# Mutating a minibinder against a WG repeat-containing protein from Weeksellaceae

Target sequence: MEDFKIEVFRDEEIYYRKLGKLLYHGFFIVEKDKKFVITDEFFNVITKGMFDEIKPAFRNHFWGRLNEHWRLYNMENHTVGHYAFKFVDTFILDFANVSIDGTAFGFCNRKGNFVIEAQYGAGAYLGMNYFLISKGNEFAVIDKNENFIIPFSCGDAPTFSVVIQQILKNKKPLKEWLRL

Starting minibinder: MSEEELREVVSSLMEIFDDYMESGKSKDEFYDDLFEKLAHFNEEERQEALDRFGDKVNRSIRRR

In silico complex, binder last:
Amino acid sequence: MEDFKIEVFRDEEIYYRKLGKLLYHGFFIVEKDKKFVITDEFFNVITKGMFDEIKPAFRNHFWGRLNEHWRLYNMENHTVGHYAFKFVDTFILDFANVSIDGTAFGFCNRKGNFVIEAQYGAGAYLGMNYFLISKGNEFAVIDKNENFIIPFSCGDAPTFSVVIQQILKNKKPLKEWLRL
Amino acid sequence: MSEEELREVVSSLMEIFDDYMESGKSKDEFYDDLFEKLAHFNEEERQEALDRFGDKVNRSIRRR
């Protein structure tokens, strides 16, 4: 493993350019020669090798890509979970949108286990255990038990606010809201 | 509605959300609290408030 501290002093812009912000308290993502490592706040390399790409995952964890596959790592450079993914997203709270094969997506938890099995197009976690999923040009929203909150339909992807509005309308019809 | 009024409403909605996230409240209680805060606004005002609320929730959950 090369000593990235020497290369960093050569050019601070290269050191932080693309990933050049502190992603997690006390850790930096550092690029050298189109490869990536993680350093501590003193620029000691903590990864055992270099990755083709590094993405933030959640606190004290990162996604590392090797040979077209992503794995979840902790800051002790141990893999978390058993899956290698073709596609990963940053965690939003407890969940990340992931795909093993690059075509079927699901959601994994912080232990790297699926909570929504890989069966949909690309999606996003919306919060409060609501999951945006897709199929072709259609979007839907499901809960953690895969109950549909918003069925598949064409148009813009539902946002968190759309989900909340739908639930409020179902709970109390608009005609029962106070007149303004 | 004024921008000041909108900010006050959205702040109240965020307090309800933060309380839900930190408490043992049910989703039903959360939705009831939201409904009470929004009940006297017209549809356009509710939409505007909920859109901004949703943006703030997104930012909040991405920071955690």
């Amino acid at each position: 493993m090369e000593d990235f501290k020497i290369e960093v002093f050569r050019d601070e812009e290269i050191y932080y350019r693309k990933l050049g912000k502190l992603l997690y308290h006390g850790f930096f993502i550092v690029e050298k020669d189109k490869k990536f490592v993680i350093t501590d706040e003193f620029f000691n390399v903590i990864t055992k090798g270099m990755f083709d790409e590094i993405k933030p995952a959640f606190r004290n964890h990162f996604w590392g890509r090797l040979n077209e596959h992503w794995r979840l790592y902790n800051m002790e450079n141990h893999t978390v979970g058993h899956y290698a993914f073709k596609f990963v997203d940053t965690f939003i709270l407890d969940f990340a949108n992931v795909s093993i094969d690059g075509t079927a997506f699901g959601f994994c938890n912080r232990k790297g286990n699926f909570v929504i099995e890989a069966q949909y197009g690309a999606g996003a976690y919306l919060g409060m255990n609501y999951f945006l999923i897709s199929k072709g040009n259609e979007f839907a929203v499901i809960d953690k038990n895969e109950n549909f909150i918003i069925p598949f339909s064409c148009g813009d992807a539902p946002t968190f606010s759309v989900v909340i509005q739908q639930i409020l309308k179902n709970k109390k019809p608009l005609k029962e809201w106070l007149r303004l | 509605m004024s921008e000041e009024e909108l900010r006050e409403v959205v702040s109240s909605l965020m307090e309800i959300f933060d309380d839900y996230m930190e408490s043992g409240k049910s989703k039903d209680e959360f939705y009831d609290d939201l409904f009470e805060k929004l009940a006297h606004f017209n549809e356009e005002e509710r939409q505007e408030a909920l859109d901004r609320f949703g943006d703030k929730v997104n930012r909040s959950i991405r920071r955690r």

None of these binders was made or tested; all structures and effects on binding are computed predictions.

## Round 1: Y31F

Y31, in the binder's second helix, lay against target M128, I164, I167 and K171 and hydrogen-bonded to Y130. Modeling suggested that removing its hydroxyl greatly increased affinity, and the variant became the working design.

F31 gave up M128 and Y130 but reached L168, while the backbone of binder L50 gained a hydrogen bond to target S161. A purely nonpolar ring probably fitted better among these aliphatic side chains.

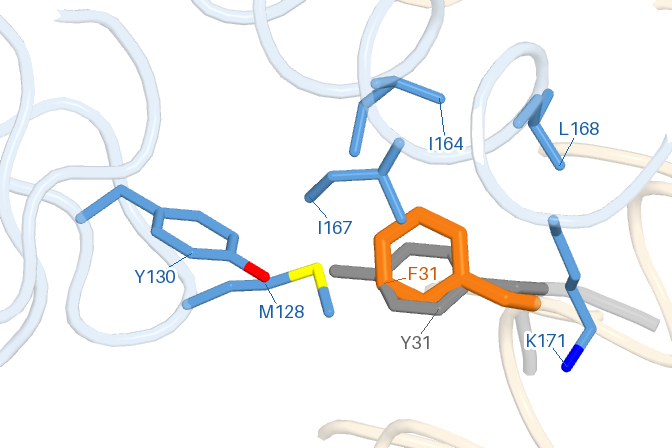
Y31F, with the old side chain in gray, the new one in orange, and target M128, Y130, I164, I167, L168 and K171 in blue. The close-ups each come from a single predicted structure, whose polar contacts are dashed; the text follows the consensus of the predictions, so the two can differ.

## Round 2: F17T+L50P+R62N

F17, in the binder's first helix, rested on target M128. In the third helix, L50 contacted Q165 and L168 besides bonding to S161, and R62 grazed I92. With these mutations, predicted binding got much worse.

No reliable bound structure emerged. Proline probably distorted the third helix, although losing the ring at 17 could also have mattered.

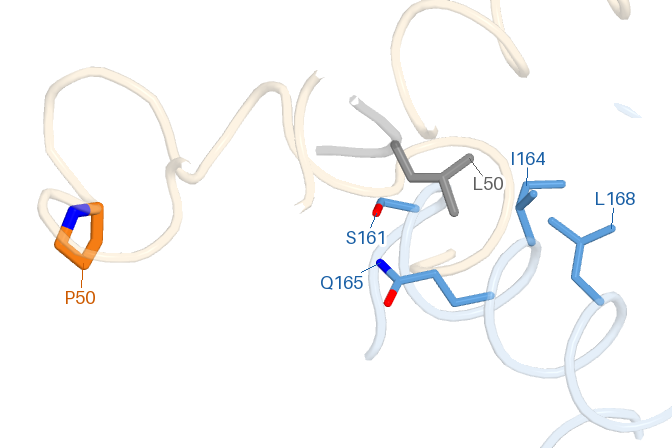
L50P, laid onto the earlier pose, near target S161, I164, Q165 and L168.

## Round 3: N58Y

N58, in the binder's third helix, had no consistent contact with the target. Tyrosine there amounted to a large downgrade in predicted binding.

Y58 only brushed target L126, and binder L50 and D51 both lost their hydrogen bonds to S161. In this setting, the ring may have displaced the helix without finding enough packing to compensate.

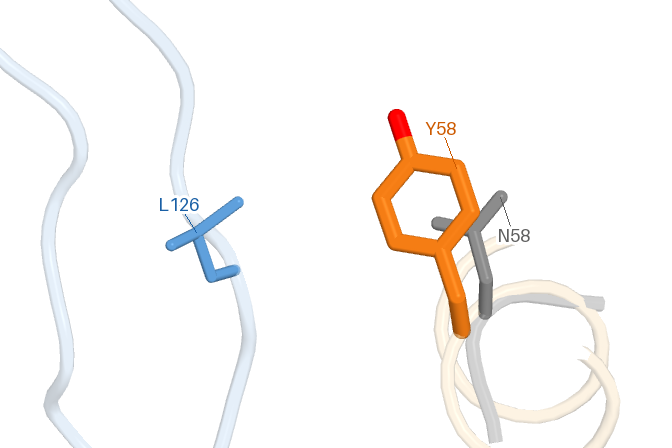
N58Y beside target L126.

## Round 4: F53L

F53, also in the third helix, made only glancing contact with target F160. The leucine variant showed a loss in computed binding relative to the working design.

L53 kept no regular contact. Binder L50 lost both S161 and L168, and Q47 lost a hydrogen bond to target Q165. The larger ring may have helped position its helix despite touching little of the target.

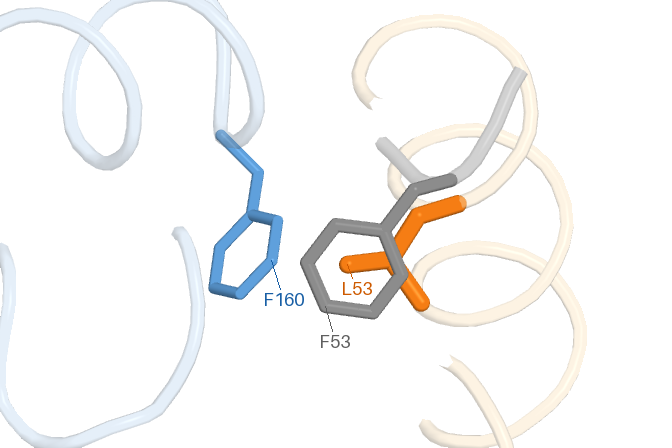
F53L beside target F160.

## Round 5: F35Y+R46E+I61L

Binder F35, in the second helix, leaned on target K172 and W177. In the third, R46 contacted W177, and I61 covered I92 and L93. Modeling suggested that the triple mutant lost much of its affinity.

Y35 lay on K172 and K175, E46 just reached L168, and L61 retained only L93. Binder D32 gained a salt bridge to K175, while L50 lost its S161 bond. Reduced packing on W177 and I92 was a plausible cause, but no single mutation could be blamed.

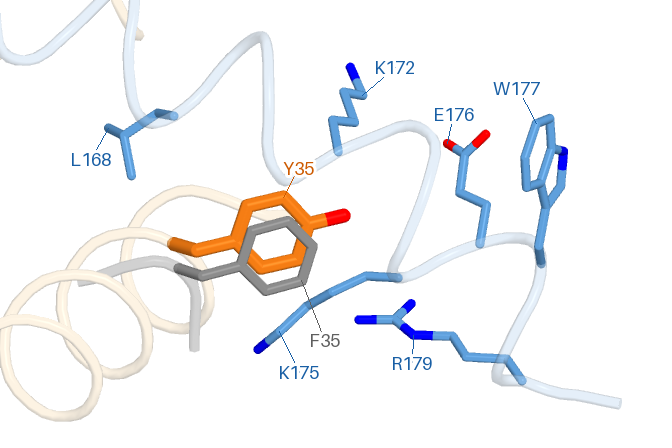
F35Y amid target L168, K172, K175, E176, W177 and R179.

## Round 6: F31V+F41V+L50D

Binder F31 sat among target I164, I167, L168 and K171, and L50 met S161, Q165 and L168. F41, in a loop, had no lasting target contact. When all three were replaced, predicted binding fell sharply.

The complex could not be modeled with confidence. Valine probably left a gap where the ring had been, and aspartate would have put a charge against nonpolar L168.

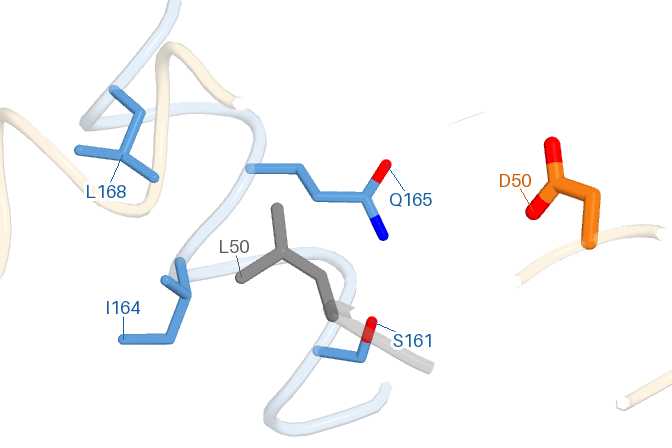
L50D, laid onto the earlier pose, near target S161, I164, Q165 and L168.

## Round 7: K27N+V57A+I61M

K27, in the binder's second helix, lay against target M128 and Y130 and hydrogen-bonded to the M128 backbone. In the third helix, V57 touched F160, and I61 touched I92 and L93. The combination was a predicted upgrade and became the working design.

N27 kept both interactions with M128 and hydrogen-bonded to Y130. A57 still touched F160, while M61 spanned L93, G127 and F160. Binder M21 also reached L93, and F31 added M128 and Y130. A smaller residue at 57 may have made room for the flexible methionine, though the individual contributions were not separated.

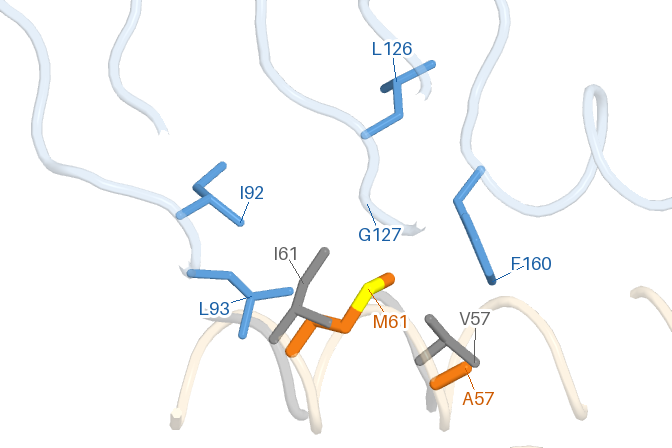
I61M and V57A near target I92, L93, L126, G127 and F160.

## Round 8: L50K

Binder L50 still nestled against target Q165 and L168, with its backbone bonded to S161. For the lysine variant, computed binding was far below that of the working design.

No dependable pose was found. Lysine suits helices, so the likelier problem was a charge at a nonpolar contact. This mutation alone was enough to cause the loss, suggesting that position 50 had also contributed in rounds 2 and 6.

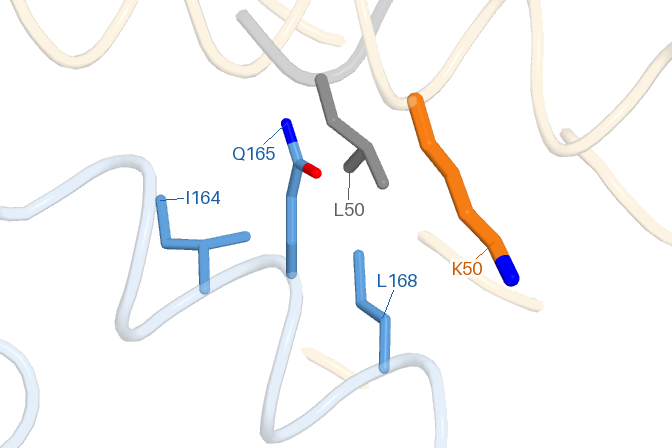
L50K near target I164, Q165 and L168.

## Round 9: F35M+Q47R+L50H

Binder F35 now rested on target K171, K172 and P173. Q47, in the third helix, skimmed Q165, and L50 held its place by S161, Q165 and L168. Modeling suggested a steep loss of affinity when these were mutated together.

The binder again had no convincing placement. Polar histidine was probably another poor substitute for leucine, although its partners may have added to the damage.

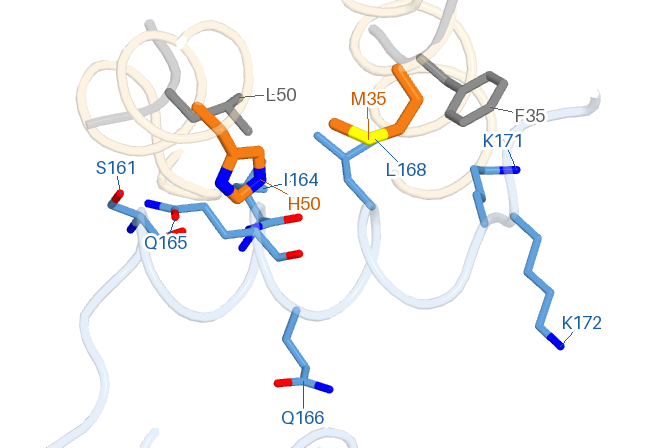
L50H and F35M, laid onto the earlier pose, near target S161, I164, Q165, Q166, L168, K171 and K172.

## Round 10: F35H+N42T+D51N

Binder F35 covered target K171 through P173, the loop residue N42 had no stable contact, and D51, in the third helix, hydrogen-bonded to Q165. With these replacements, predicted binding stayed about where it was, and the working design was kept.

H35 contacted K171, P173 and L174 and hydrogen-bonded to the K172 backbone. T42 remained unengaged, and N51 preserved the bond to Q165. Position 35 apparently tolerated a polar ring, and the interaction at 51 seemed not to need a charge.

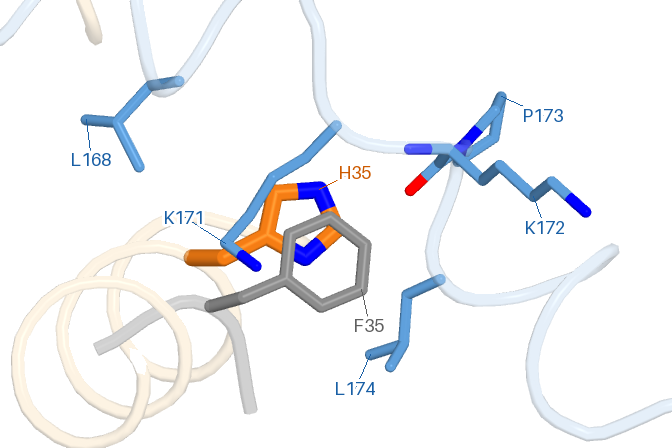
F35H among target L168, K171, K172, P173 and L174.

## Round 11: Y20V+N27M+M61Q

Y20, in the binder's first helix, pressed on target M128. N27 hydrogen-bonded to the M128 backbone and Y130, and M61 bridged L93, G127 and F160. This set proved a severe downgrade in predicted binding.

The bound arrangement was too uncertain to interpret. Each change carried a plausible cost: valine had less reach, methionine lacked asparagine's hydrogen-bonding amide, and glutamine brought polarity to a nonpolar patch.

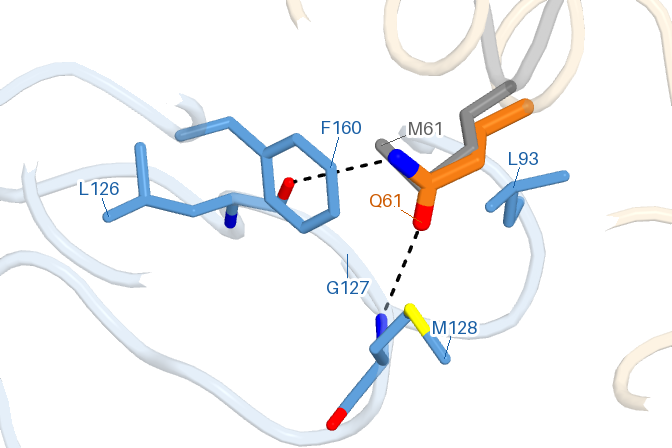
M61Q near target L93, L126, G127, M128 and F160.

## Round 12: F17I+Y20T+R62S

Binder F17 and Y20 both leaned on target M128, while R62 lightly touched I92. The variant's computed binding fell far short of the working design's.

It yielded no trustworthy complex. Exchanging both rings for smaller, β-branched residues probably uncovered M128 and may have weakened the first helix. The serine's share was unknown.

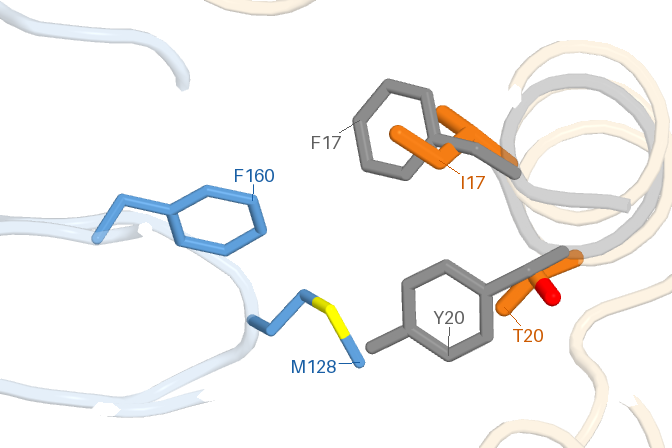
F17I and Y20T, laid onto the earlier pose, near target M128 and F160.

## Round 13: M21R+F30Y+M61R

M21, in the binder's first helix, touched target L93, and F30, in the second, touched M128. M61 lay across L93, G127 and F160. Modeling suggested that these mutations greatly reduced affinity.

Y30 stayed on M128, but R21 lost steady contact and R61 merely skirted I92, L126 and G127. Binder N27 lost its Y130 bond, and L50 lost S161 and L168. New contacts from binder A39 to W177, E43 to K169 and R46 to Q165 did not compensate. The arginines were probably ill suited to the nonpolar surface around L93.

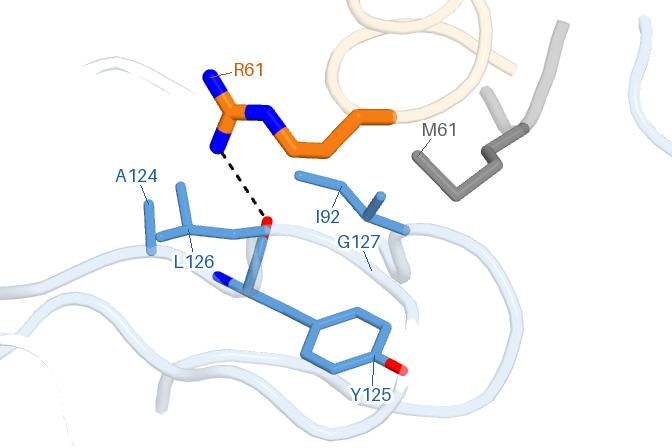
M61R, with the old binder laid onto the new pose, near target I92, A124, Y125, L126 and G127.

## Round 14: Y20F+N27E+F35Y

Binder Y20 and N27 both met target M128, N27 also bonded to Y130, and F35 lay along K171 through P173. With this trio mutated, predicted binding got worse.

F20 retained M128, whereas E27 kept only the Y130 bond. Y35 shifted to K172 and E176, and binder F31 lost Y130. Glutamate's carboxylate cannot donate a hydrogen bond, which may explain the lost link to the M128 backbone. Y35, also present in round 5, remained another suspect.

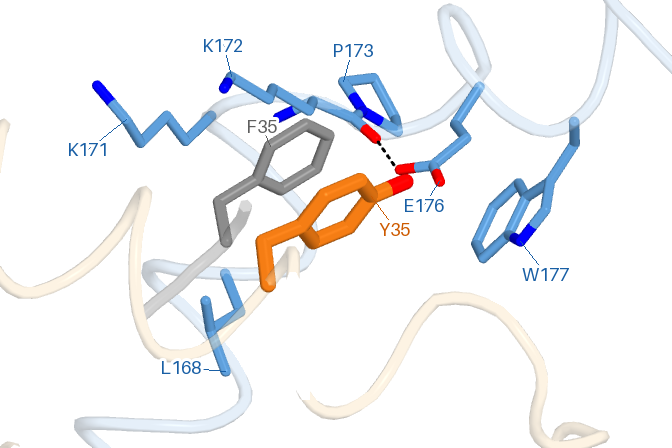
F35Y amid target L168, K171, K172, P173, E176 and W177.

## Round 15: F17W+D51N+N58Y

Binder F17 touched target M128, D51 hydrogen-bonded to Q165, and N58 had no persistent partner. Together, the mutations were an upgrade in predicted binding and were carried forward.

W17 reached both M128 and F160. Y58 settled on L126 and F160 and hydrogen-bonded to the Y125 backbone. N51 kept Q165, and its backbone took over the S161 bond from L50. Binder R62 packed against I92, although R46 came close to the like-charged K172.

N58Y had been strongly unfavorable in round 3, so its effect appeared to depend on its surroundings. W17, or the A57 and M61 acquired since, may have helped seat the ring, but no variant isolated the cause.

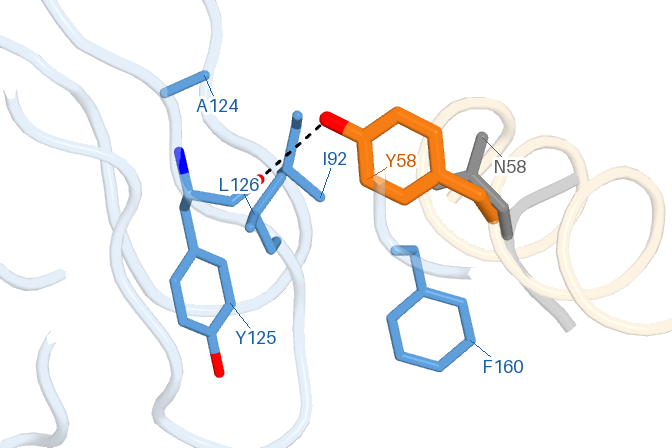
N58Y near target I92, A124, Y125, L126 and F160.

## The resulting design

The best design overall came from round 15 and carried F17W+K27N+Y31F+D51N+V57A+N58Y+I61M. Its interface was modeled with confidence, and its predicted binding far exceeded that of the start.

Final sequence: MSEEELREVVSSLMEIWDDYMESGKSNDEFFDDLFEKLAHFNEEERQEALNRFGDKAYRSMRRR

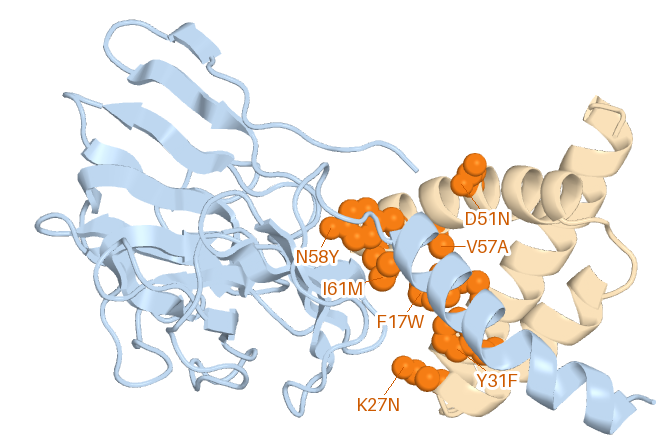
The final complex, with the target in pale blue, the binder in pale orange, and side chains that differ from the start as orange spheres.

## What this target wants from a binder

The predictions favored nonpolar packing on the target's helical face: phenylalanine at binder position 31 against I164, I167, L168 and K171, and leucine at 50 against Q165 and L168. These positions had the clearest single-mutation evidence. Around target M128, the favored designs kept aromatic rings at 17, 20 and 30, with asparagine at 27 bonding to the backbone. They covered L93 with methionines at 21 and 61, and F160 with W17, Y58 and M61. Position 51 accepted aspartate or asparagine as a partner for Q165.

The predictions disfavored tyrosine at 31, lysine at 50 and leucine at 53. Combinations that shrank the rings at 17 or 20, otherwise replaced L50, put tyrosine at 35, or made 21 or 61 polar also fared poorly. Tyrosine at 58 was favored only in the company of other mutations, and should not be expected to help alone.